Designing an antibody Fv against a GntR family regulator

Our target is a GntR family transcriptional regulator from the Terrabacteria group. The site combines its amino terminus with nearby helices and loops.

Here is the target: MIQISYKDSRPIHEQVEDGIRRLVVSGALVPGEQLPSVRELASTLAINPNTIARAYRELEMQGYVCKVAGKGSFVSEGVPDDHQRITDLRSAFDEIATELLYLGIDLAALKKQLDKLACAMGGEGQND

And here is our starting Fv: VH: EVQLQQSGAELVKPGASVKLSCTASGFNLAGLYVHWVKQRPEQGLEWIGRIDPEEGDTKYDPKFQGKATITADTSSNSAYLQLSSLTSEDTAVYYCSRDILTGPPYYWGQGTLVTVSA VL: DIQMTQSPSSLSASLGGKVTITCKASQDIDEHLAWYQHKPGKGPRLLIHYASSLQPGIPSRFSGSGSGRDYSFSISNLEPEDIATYYCLQHYDGYTFGGGTKLEIK

This is the structural model for those sequences.
């Protein structure tokens, strides 16, 4: 579920954006699934509707969400193709991995963690 | 295809326990609530409770506190409902469901009939 | 605990007619109200969420309205497939179904 913290350093709209993106990336929300209206989600989370609207617009610009006129917002059918996002994620990954290595986490442990993540994604709900 | 597949019908004796299963296919069960709902013959729908499968936290309607236990196993993409100390009042169809982001149950399993008979 | 009072408990109506069902909450639920159709042998079907928002694929002859504590649901141009039991559900704090309304076609 989406959790909002007023003690978090991230702006509230980024927390909403990150929460929805996580659900899409993990496969909890599926392609083509309808998202709540801005008003509905704002009421549920007890936050300003403009904050939700901004989060939805950012997710749309990034390709995770699409808006269908007169019908609302939906999880996008395709994988986002955003080279700048990928570049930024790679830089963040390098910083995190470097600090983990500095703190004494060995290379084999990091590789095992990546293998675990890759395995979970490969099991994309094909249970025949 | 998004599906919730429930375990088969159960015929059980009063005083026993039963454990029902609900397995998701086509989506990851973790991250959104899974609900259990009771439907008795000629009676209404009753919300039993829900679980966050990722965190394991649960919430129950007070009427089902002590009767029902909801668990989940994200590695098997499944949720479970255990009913204890069965009586004739527990004879019902039990549904599992996943909500939409704002909370009403949306995807539903086919239901599992539990019959409690001496 | 939020209680839901659904009225009436049963209805009988003619094909092509219109019916209206109401639900009253024990407190303001800020439109966190859903309407379900339930037929024997099948799982419930979500028709309307957030008081008035029609689910994709649901015919426009189904409608919902209301705010605060008072909500209503209508079916116009009744068809034989509409024979079912209908439930409201609040999901503002916890989850509570209304008592249900059994619809019959005479």
């Amino acid at each position: 579920m989406i959790q909002i913290s007023y003690k978090d350093s991230r702006p509230i709209h980024e927390q909403v954006e990150d929460g929805i993106r996580r659900l899409v990336v993990s496969g909890a929300l599926v392609p083509g699934e309808q998202l709540p209206s801005v008003r509905e989600l704002a009421s549920t989370l007890a936050i300003n509707p403009n904050t939700i609207a901004r989060a939805y617009r950012e997710l749309e610009m990034q390709g995770y969400v699409c808006k269908v006129a007169g019908k609302g917002s939906f999880v996008s059918e395709g994988v986002p193709d955003d080279h700048q996002r990928i570049t930024d994620l790679r830089s963040a990954f390098d910083e995190i991995a470097t600090e983990l290595l500095y703190l004494g986490i060995d290379l084999a442990a990091l590789k095992k963690q990546l293998d675990k993540l890759a395995c979970a994604m490969g099991g994309e709900g094909q249970n025949d | 295809e998004v599906q919730l597949q429930q375990s088969g019908a159960e015929l059980v004796k009063p005083g026993a326990s039963v454990k029902l299963s609900c397995t998701a296919s086509g989506f990851n069960l973790a991250g959104l609530y899974v609900h259990w709902v009771k439907q008795r013959p000629e009676q209404g729908l009753e919300w039993i409770g829900r679980i966050d499968p990722e965190e394991g936290d649960t919430k129950y309607d007070p009427k089902f506190q002590g009767k029902a236990t909801i668990t989940a196993d994200t590695s098997s993409n499944s949720a479970y409902l255990q009913l204890s100390s069965l009586t004739s009042e527990d004879t019902a169809v039990y549904y599992c469901s996943r909500d939409i982001l704002t909370g009403p149950p949306y995807y539903w399993g086919q239901g599992t009939l539990v019959t409690v008979s001496a | 605990d939020i209680q839901m009072t659904q009225s009436p408990s049963s209805l009988s109506a003619s094909l092509g007619g219109k019916v209206t069902i109401t639900c009253k909450a024990s407190q303001d639920i800020d439109e966190h109200l859903a309407w379900y159709q339930h037929k024997p042998g099948k799982g419930p079907r979500l028709l309307i969420h957030y008081a008035s928002s029609l689910q994709p694929g649901i015919p426009s002859r189904f409608s919902g309205s209301g705010s605060g504590r008072d909500y209503s649901f209508s079916i116009s141009n009744l068809e034989p497939e509409d024979i079912a039991t209908y439930y409201c559900l609040q999901h503002y704090d916890g989850y509570t179904f209304g008592g249900g309304t059994k619809l019959e076609i005479k």

The heavy chain meets the target's M1 and I2, the stretch from R22 to P36, and the helix carrying R39 to T44, where the light chain also sits. Numbering is sequential along each chain. All structures and outcomes here are a model's predictions, plausible but untested by experiment. Each trial modifies the best design so far, which we call the template.

1. We begin with heavy-chain P104T and light-chain E31R. The proline, in CDR-H3, has no lasting target contact, while the glutamate, in CDR-L1, forms a salt bridge with target R39. Together the changes are predicted to improve binding, and both enter the template. The arginine now sits near R39, positive against positive, so the local chemistry doesn't explain the gain. New packing of heavy-chain F27 on target V30 and heavy-chain L101 on target I20 may help, but we can't credit either change alone.

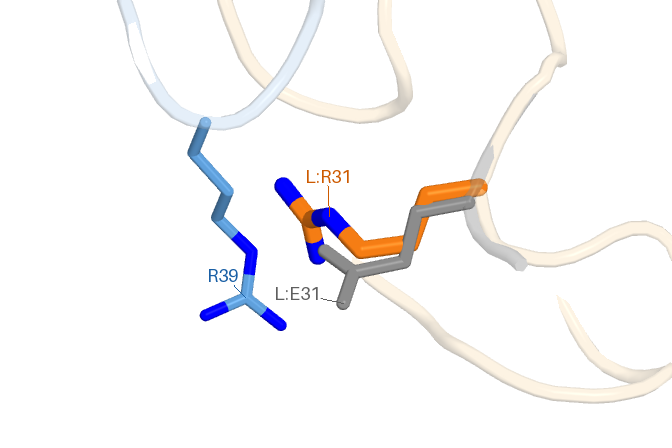
Light-chain E31R beside target R39, with the old side chain gray, the new one orange and the target blue. Each close-up shows one of several predicted models, with close polar atoms joined by dashes; the text follows the consensus of the predictions, so the two can differ.

2. Next is heavy-chain R98F. This CDR-H3 arginine hydrogen-bonds to the backbone of target A28 and pairs with target E33. Predicted affinity falls sharply, and we keep the template. The model can no longer place the antibody reliably, probably because phenylalanine offers neither a charge nor a side-chain hydrogen-bond donor.

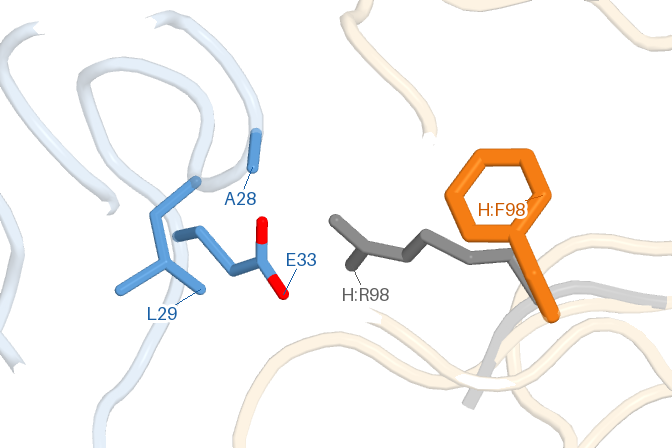
Heavy-chain R98F, laid onto the template's pose, with target A28, L29 and E33.

3. Now heavy-chain R98F comes with heavy-chain N28Q. The arginine holds target A28 and E33, and the CDR-H1 asparagine hydrogen-bonds to the target backbone at S26 and G27. Predicted binding is far weaker. Again no dependable arrangement emerges. Since R98F does that by itself, we learn little about glutamine.

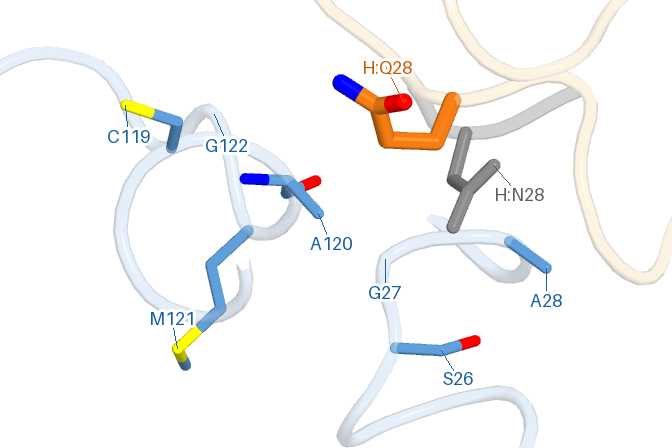
Heavy-chain N28Q, laid onto the template's pose, near target S26, G27 and A28.

4. Heavy-chain R98E puts an acid in place of that same partner of target A28 and E33. By the model, this variant is much less likely to bind. Its position on the target is uncertain. Glutamate could repel E33, but what it shares with phenylalanine is the inability to make arginine's bonds, the likelier common cause.

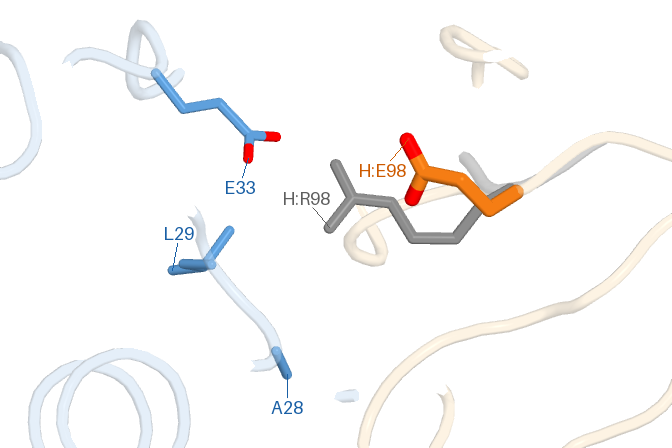
Heavy-chain R98E, laid onto the template's pose, with target A28, L29 and E33.

5. Consider heavy-chain F27N with light-chain Y50N. The CDR-H1 phenylalanine rests on target V30, and the CDR-L2 tyrosine lies against target R39 and E40. The pair is predicted to impair binding and is dropped. Heavy-chain N27 only grazes the target, and light-chain N50 packs against E40 alone. Heavy-chain R98 also loses its salt bridge, and heavy-chain T102 its hydrogen bond to E40. One or both rings may help seat those interactions.

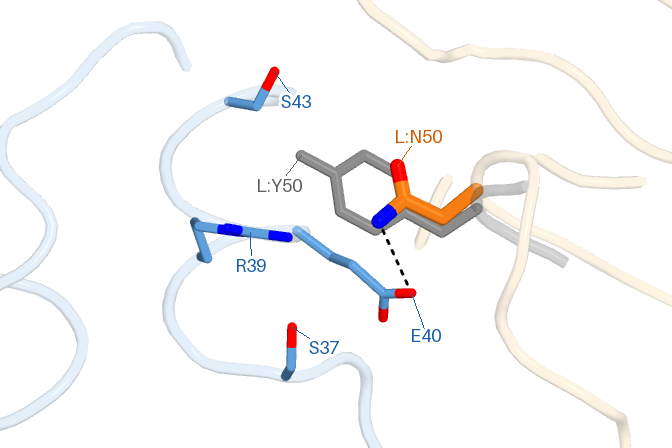
Light-chain Y50N with target S37, R39, E40 and S43.

6. Here we have heavy-chain Y107Q and light-chain D30G. The CDR-H3 tyrosine brushes target V30 and E33, and the CDR-L1 aspartate hydrogen-bonds to target S43. Predicted binding hardly moves, so the template stays. That hydrogen bond disappears, as does heavy-chain packing on V30, while heavy-chain L32 gains target A28. The lost contacts seem dispensable or compensated.

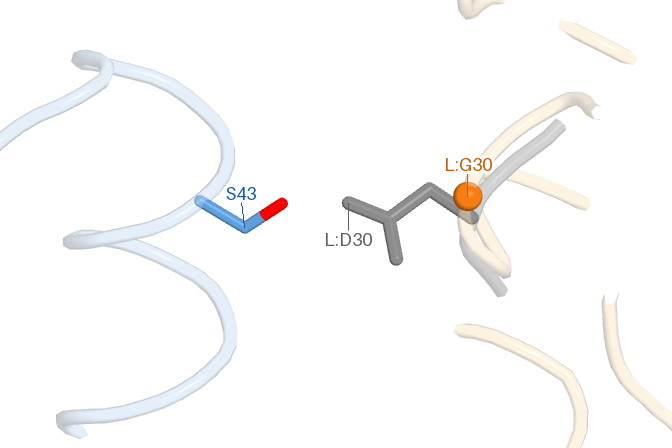
Light-chain D30G beside target S43.

7. Heavy-chain D57E lengthens a CDR-H2 acid that has no consistent partner on the target. Predicted affinity is about the same, and we leave the change behind. Glutamate finds no partner either, which is probably why.

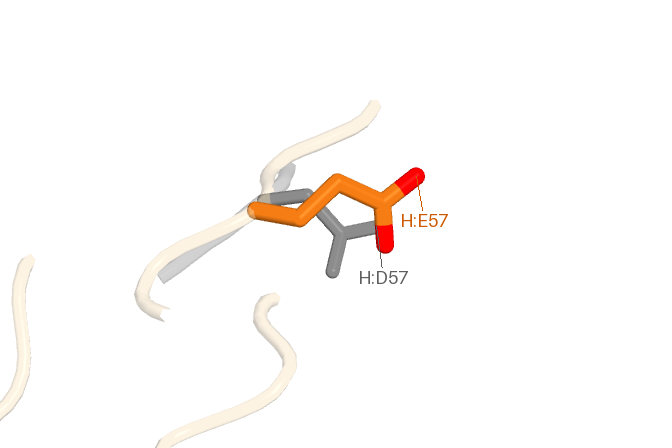
Heavy-chain D57E, with no target residue close enough to draw.

8. With heavy-chain L101I, we reshape a CDR-H3 side chain nestled against target I2, I20, P36 and L41. The prediction is essentially level, and the template stands. Isoleucine keeps I2 and P36 and trades the others for target L23 and L29. This hydrophobic patch apparently accepts different shapes.

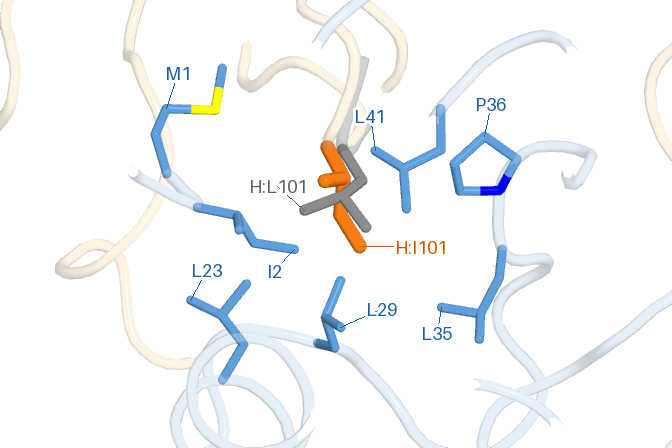
Heavy-chain L101I among target I2, L23, L29, P36 and L41.

9. Heavy-chain L101M revisits that patch, alongside light-chain H32S, whose CDR-L1 histidine hydrogen-bonds to target S43 and touches target T44. There is no clear predicted gain or loss, and neither change is kept. Methionine reaches the same residues as isoleucine, while serine loses hold of the helix. The histidine may be expendable, though opposing effects could cancel.

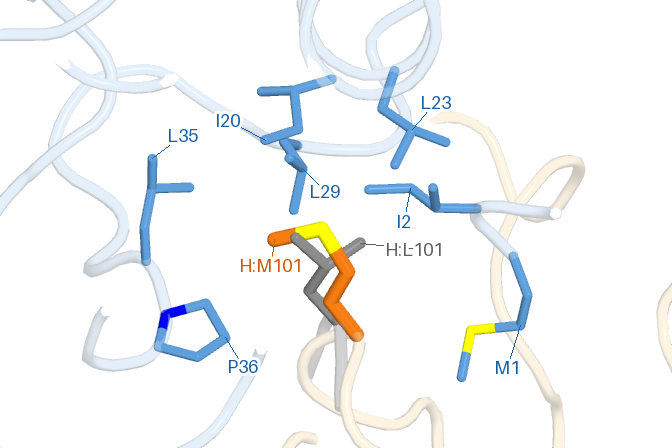
Heavy-chain L101M among target I2, I20, L23, L29 and P36.

10. Heavy-chain Y106A removes a CDR-H3 ring that just skims target E33. Predicted affinity rises, and the change joins the template. Alanine makes no stable target contact. Elsewhere, heavy-chain D99 settles against target M1, while heavy-chain F27 and L101 lose some packing. The contacts give no clear explanation, although a smaller residue might let the loop sit more comfortably.

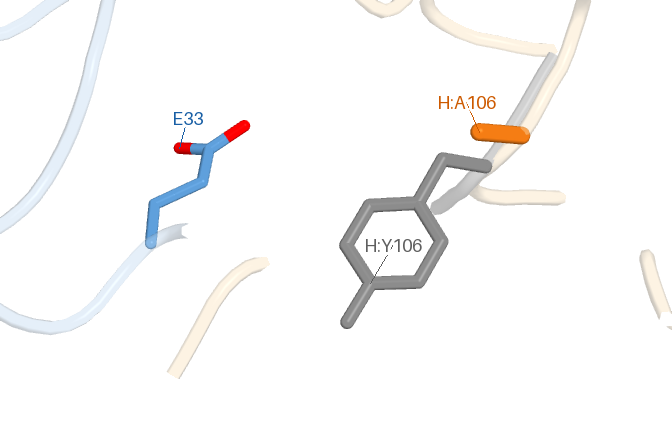
Heavy-chain Y106A beside target E33.

11. Now take heavy-chain E54D and light-chain Y50G. The CDR-H2 glutamate forms a salt bridge with target R22, and the tyrosine covers target R39, E40 and S43. The result is a predicted loss, so we retain the template. Aspartate preserves the bridge, but glycine offers only a backbone hydrogen bond to E40, and heavy-chain T102 again loses its own bond there. That echo of trial 5 points to the missing ring, though neither trial isolates it.

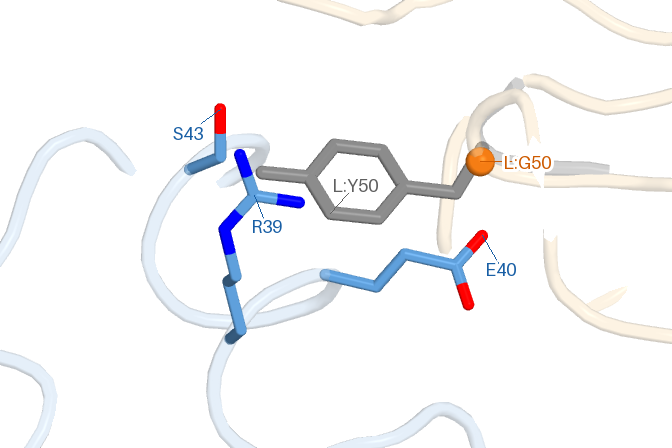
Light-chain Y50G with target R39, E40 and S43.

12. Heavy-chain D52L replaces a CDR-H2 acid in glancing contact with target Q3. Predicted binding is stronger, and this becomes the template. Leucine itself only brushes target M1 and Q3, while heavy-chain L32 shifts from M1 to target L23 and A28. Perhaps a nonpolar residue better suits the methionine's surroundings, or the benefit may be indirect.

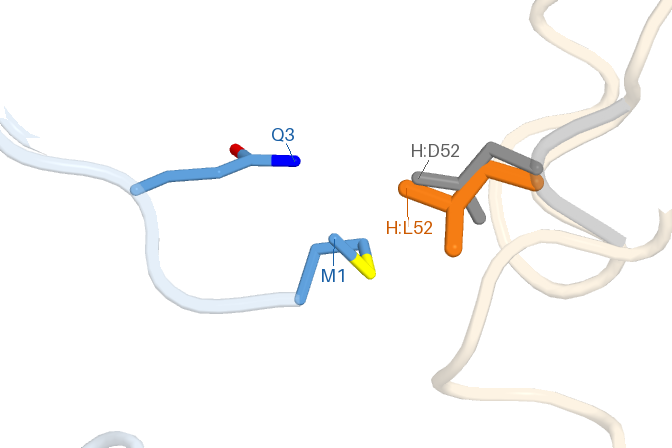
Heavy-chain D52L near target M1 and Q3.

13. Heavy-chain N28T changes the residue bonded to the target backbone at S26 and G27. Predicted affinity holds roughly steady, and asparagine stays in the template. Threonine makes the same bonds, presumably because its hydroxyl can stand in for the amide and the G27 bond needs only backbone.

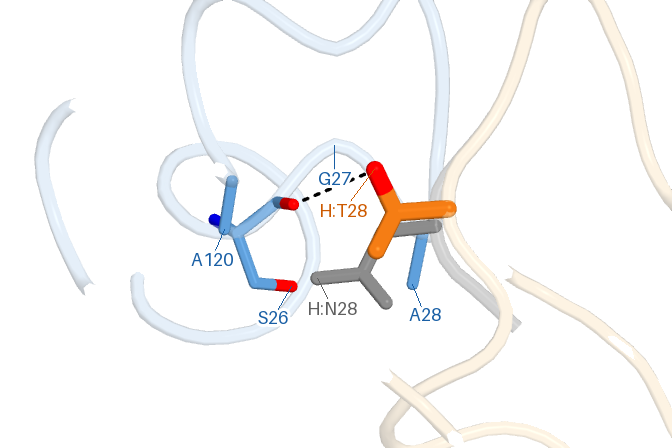
Heavy-chain N28T with target S26, G27 and A28.

14. Heavy-chain D99I swaps the CDR-H3 aspartate lying against target M1 for a branched hydrophobic residue. The model makes this variant less likely to bind, and we set it aside. Isoleucine still touches M1, but heavy-chain L32 loses target A28 and light-chain H32 loses target S43, despite added packing elsewhere. Aspartate may help maintain a loop shape that serves both chains.

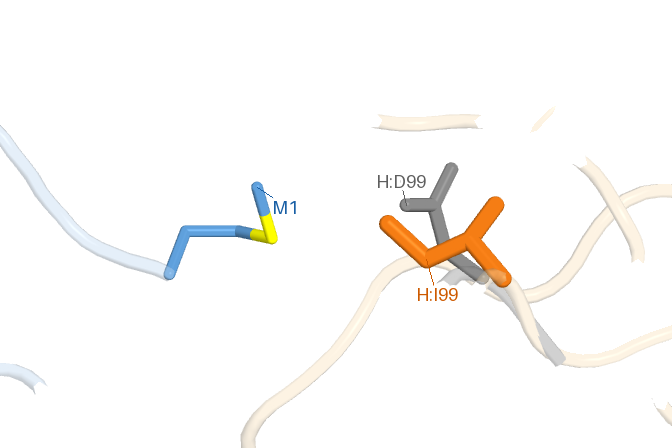
Heavy-chain D99I beside target M1.

15. Light-chain R31N neutralizes the arginine pressed against target R39. Predicted binding is much the same, so the template is unchanged. Asparagine has no persistent target contact. Lost packing may offset relieved repulsion, or this position may simply matter little.

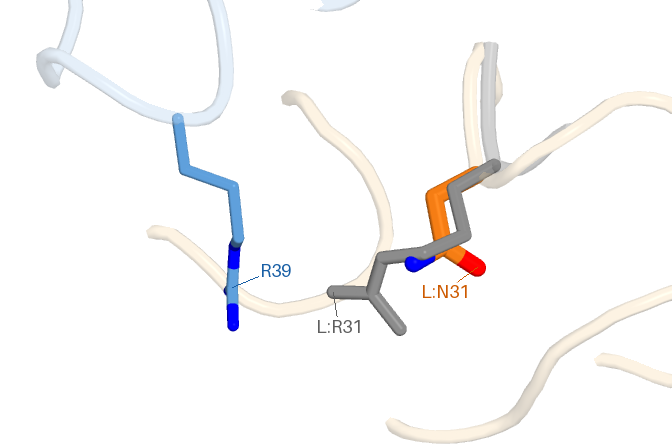
Light-chain R31N beside target R39.

Our best design therefore carries heavy-chain D52L, P104T and Y106A with light-chain E31R. Its predicted binding is far stronger than the starting design's, and the model is confident of its interface.

Here is its sequence: VH: EVQLQQSGAELVKPGASVKLSCTASGFNLAGLYVHWVKQRPEQGLEWIGRILPEEGDTKYDPKFQGKATITADTSSNSAYLQLSSLTSEDTAVYYCSRDILTGTPAYWGQGTLVTVSA VL: DIQMTQSPSSLSASLGGKVTITCKASQDIDRHLAWYQHKPGKGPRLLIHYASSLQPGIPSRFSGSGSGRDYSFSISNLEPEDIATYYCLQHYDGYTFGGGTKLEIK

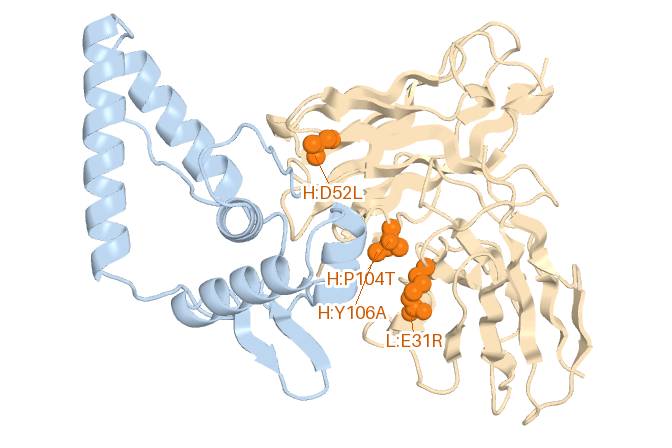
The final complex, with the target pale blue, the binder pale orange and the side chains that differ from the start as orange spheres.

So what does this target want? Most clearly, the predictions favor arginine at heavy-chain 98, engaging target A28 and E33. Less directly, they favor tyrosine at light-chain 50 against the helix, with heavy-chain T102 bonded to target E40. They accept leucine, isoleucine or methionine at heavy-chain 101 on the hydrophobic patch, and a small hydrogen-bonding residue at heavy-chain 28. An acid at heavy-chain 54 maintains the modelled bridge to target R22. At the margins, they prefer leucine at heavy-chain 52 and alanine at heavy-chain 106. They argue against replacing heavy-chain R98, putting isoleucine at heavy-chain 99 and, probably, shrinking light-chain Y50.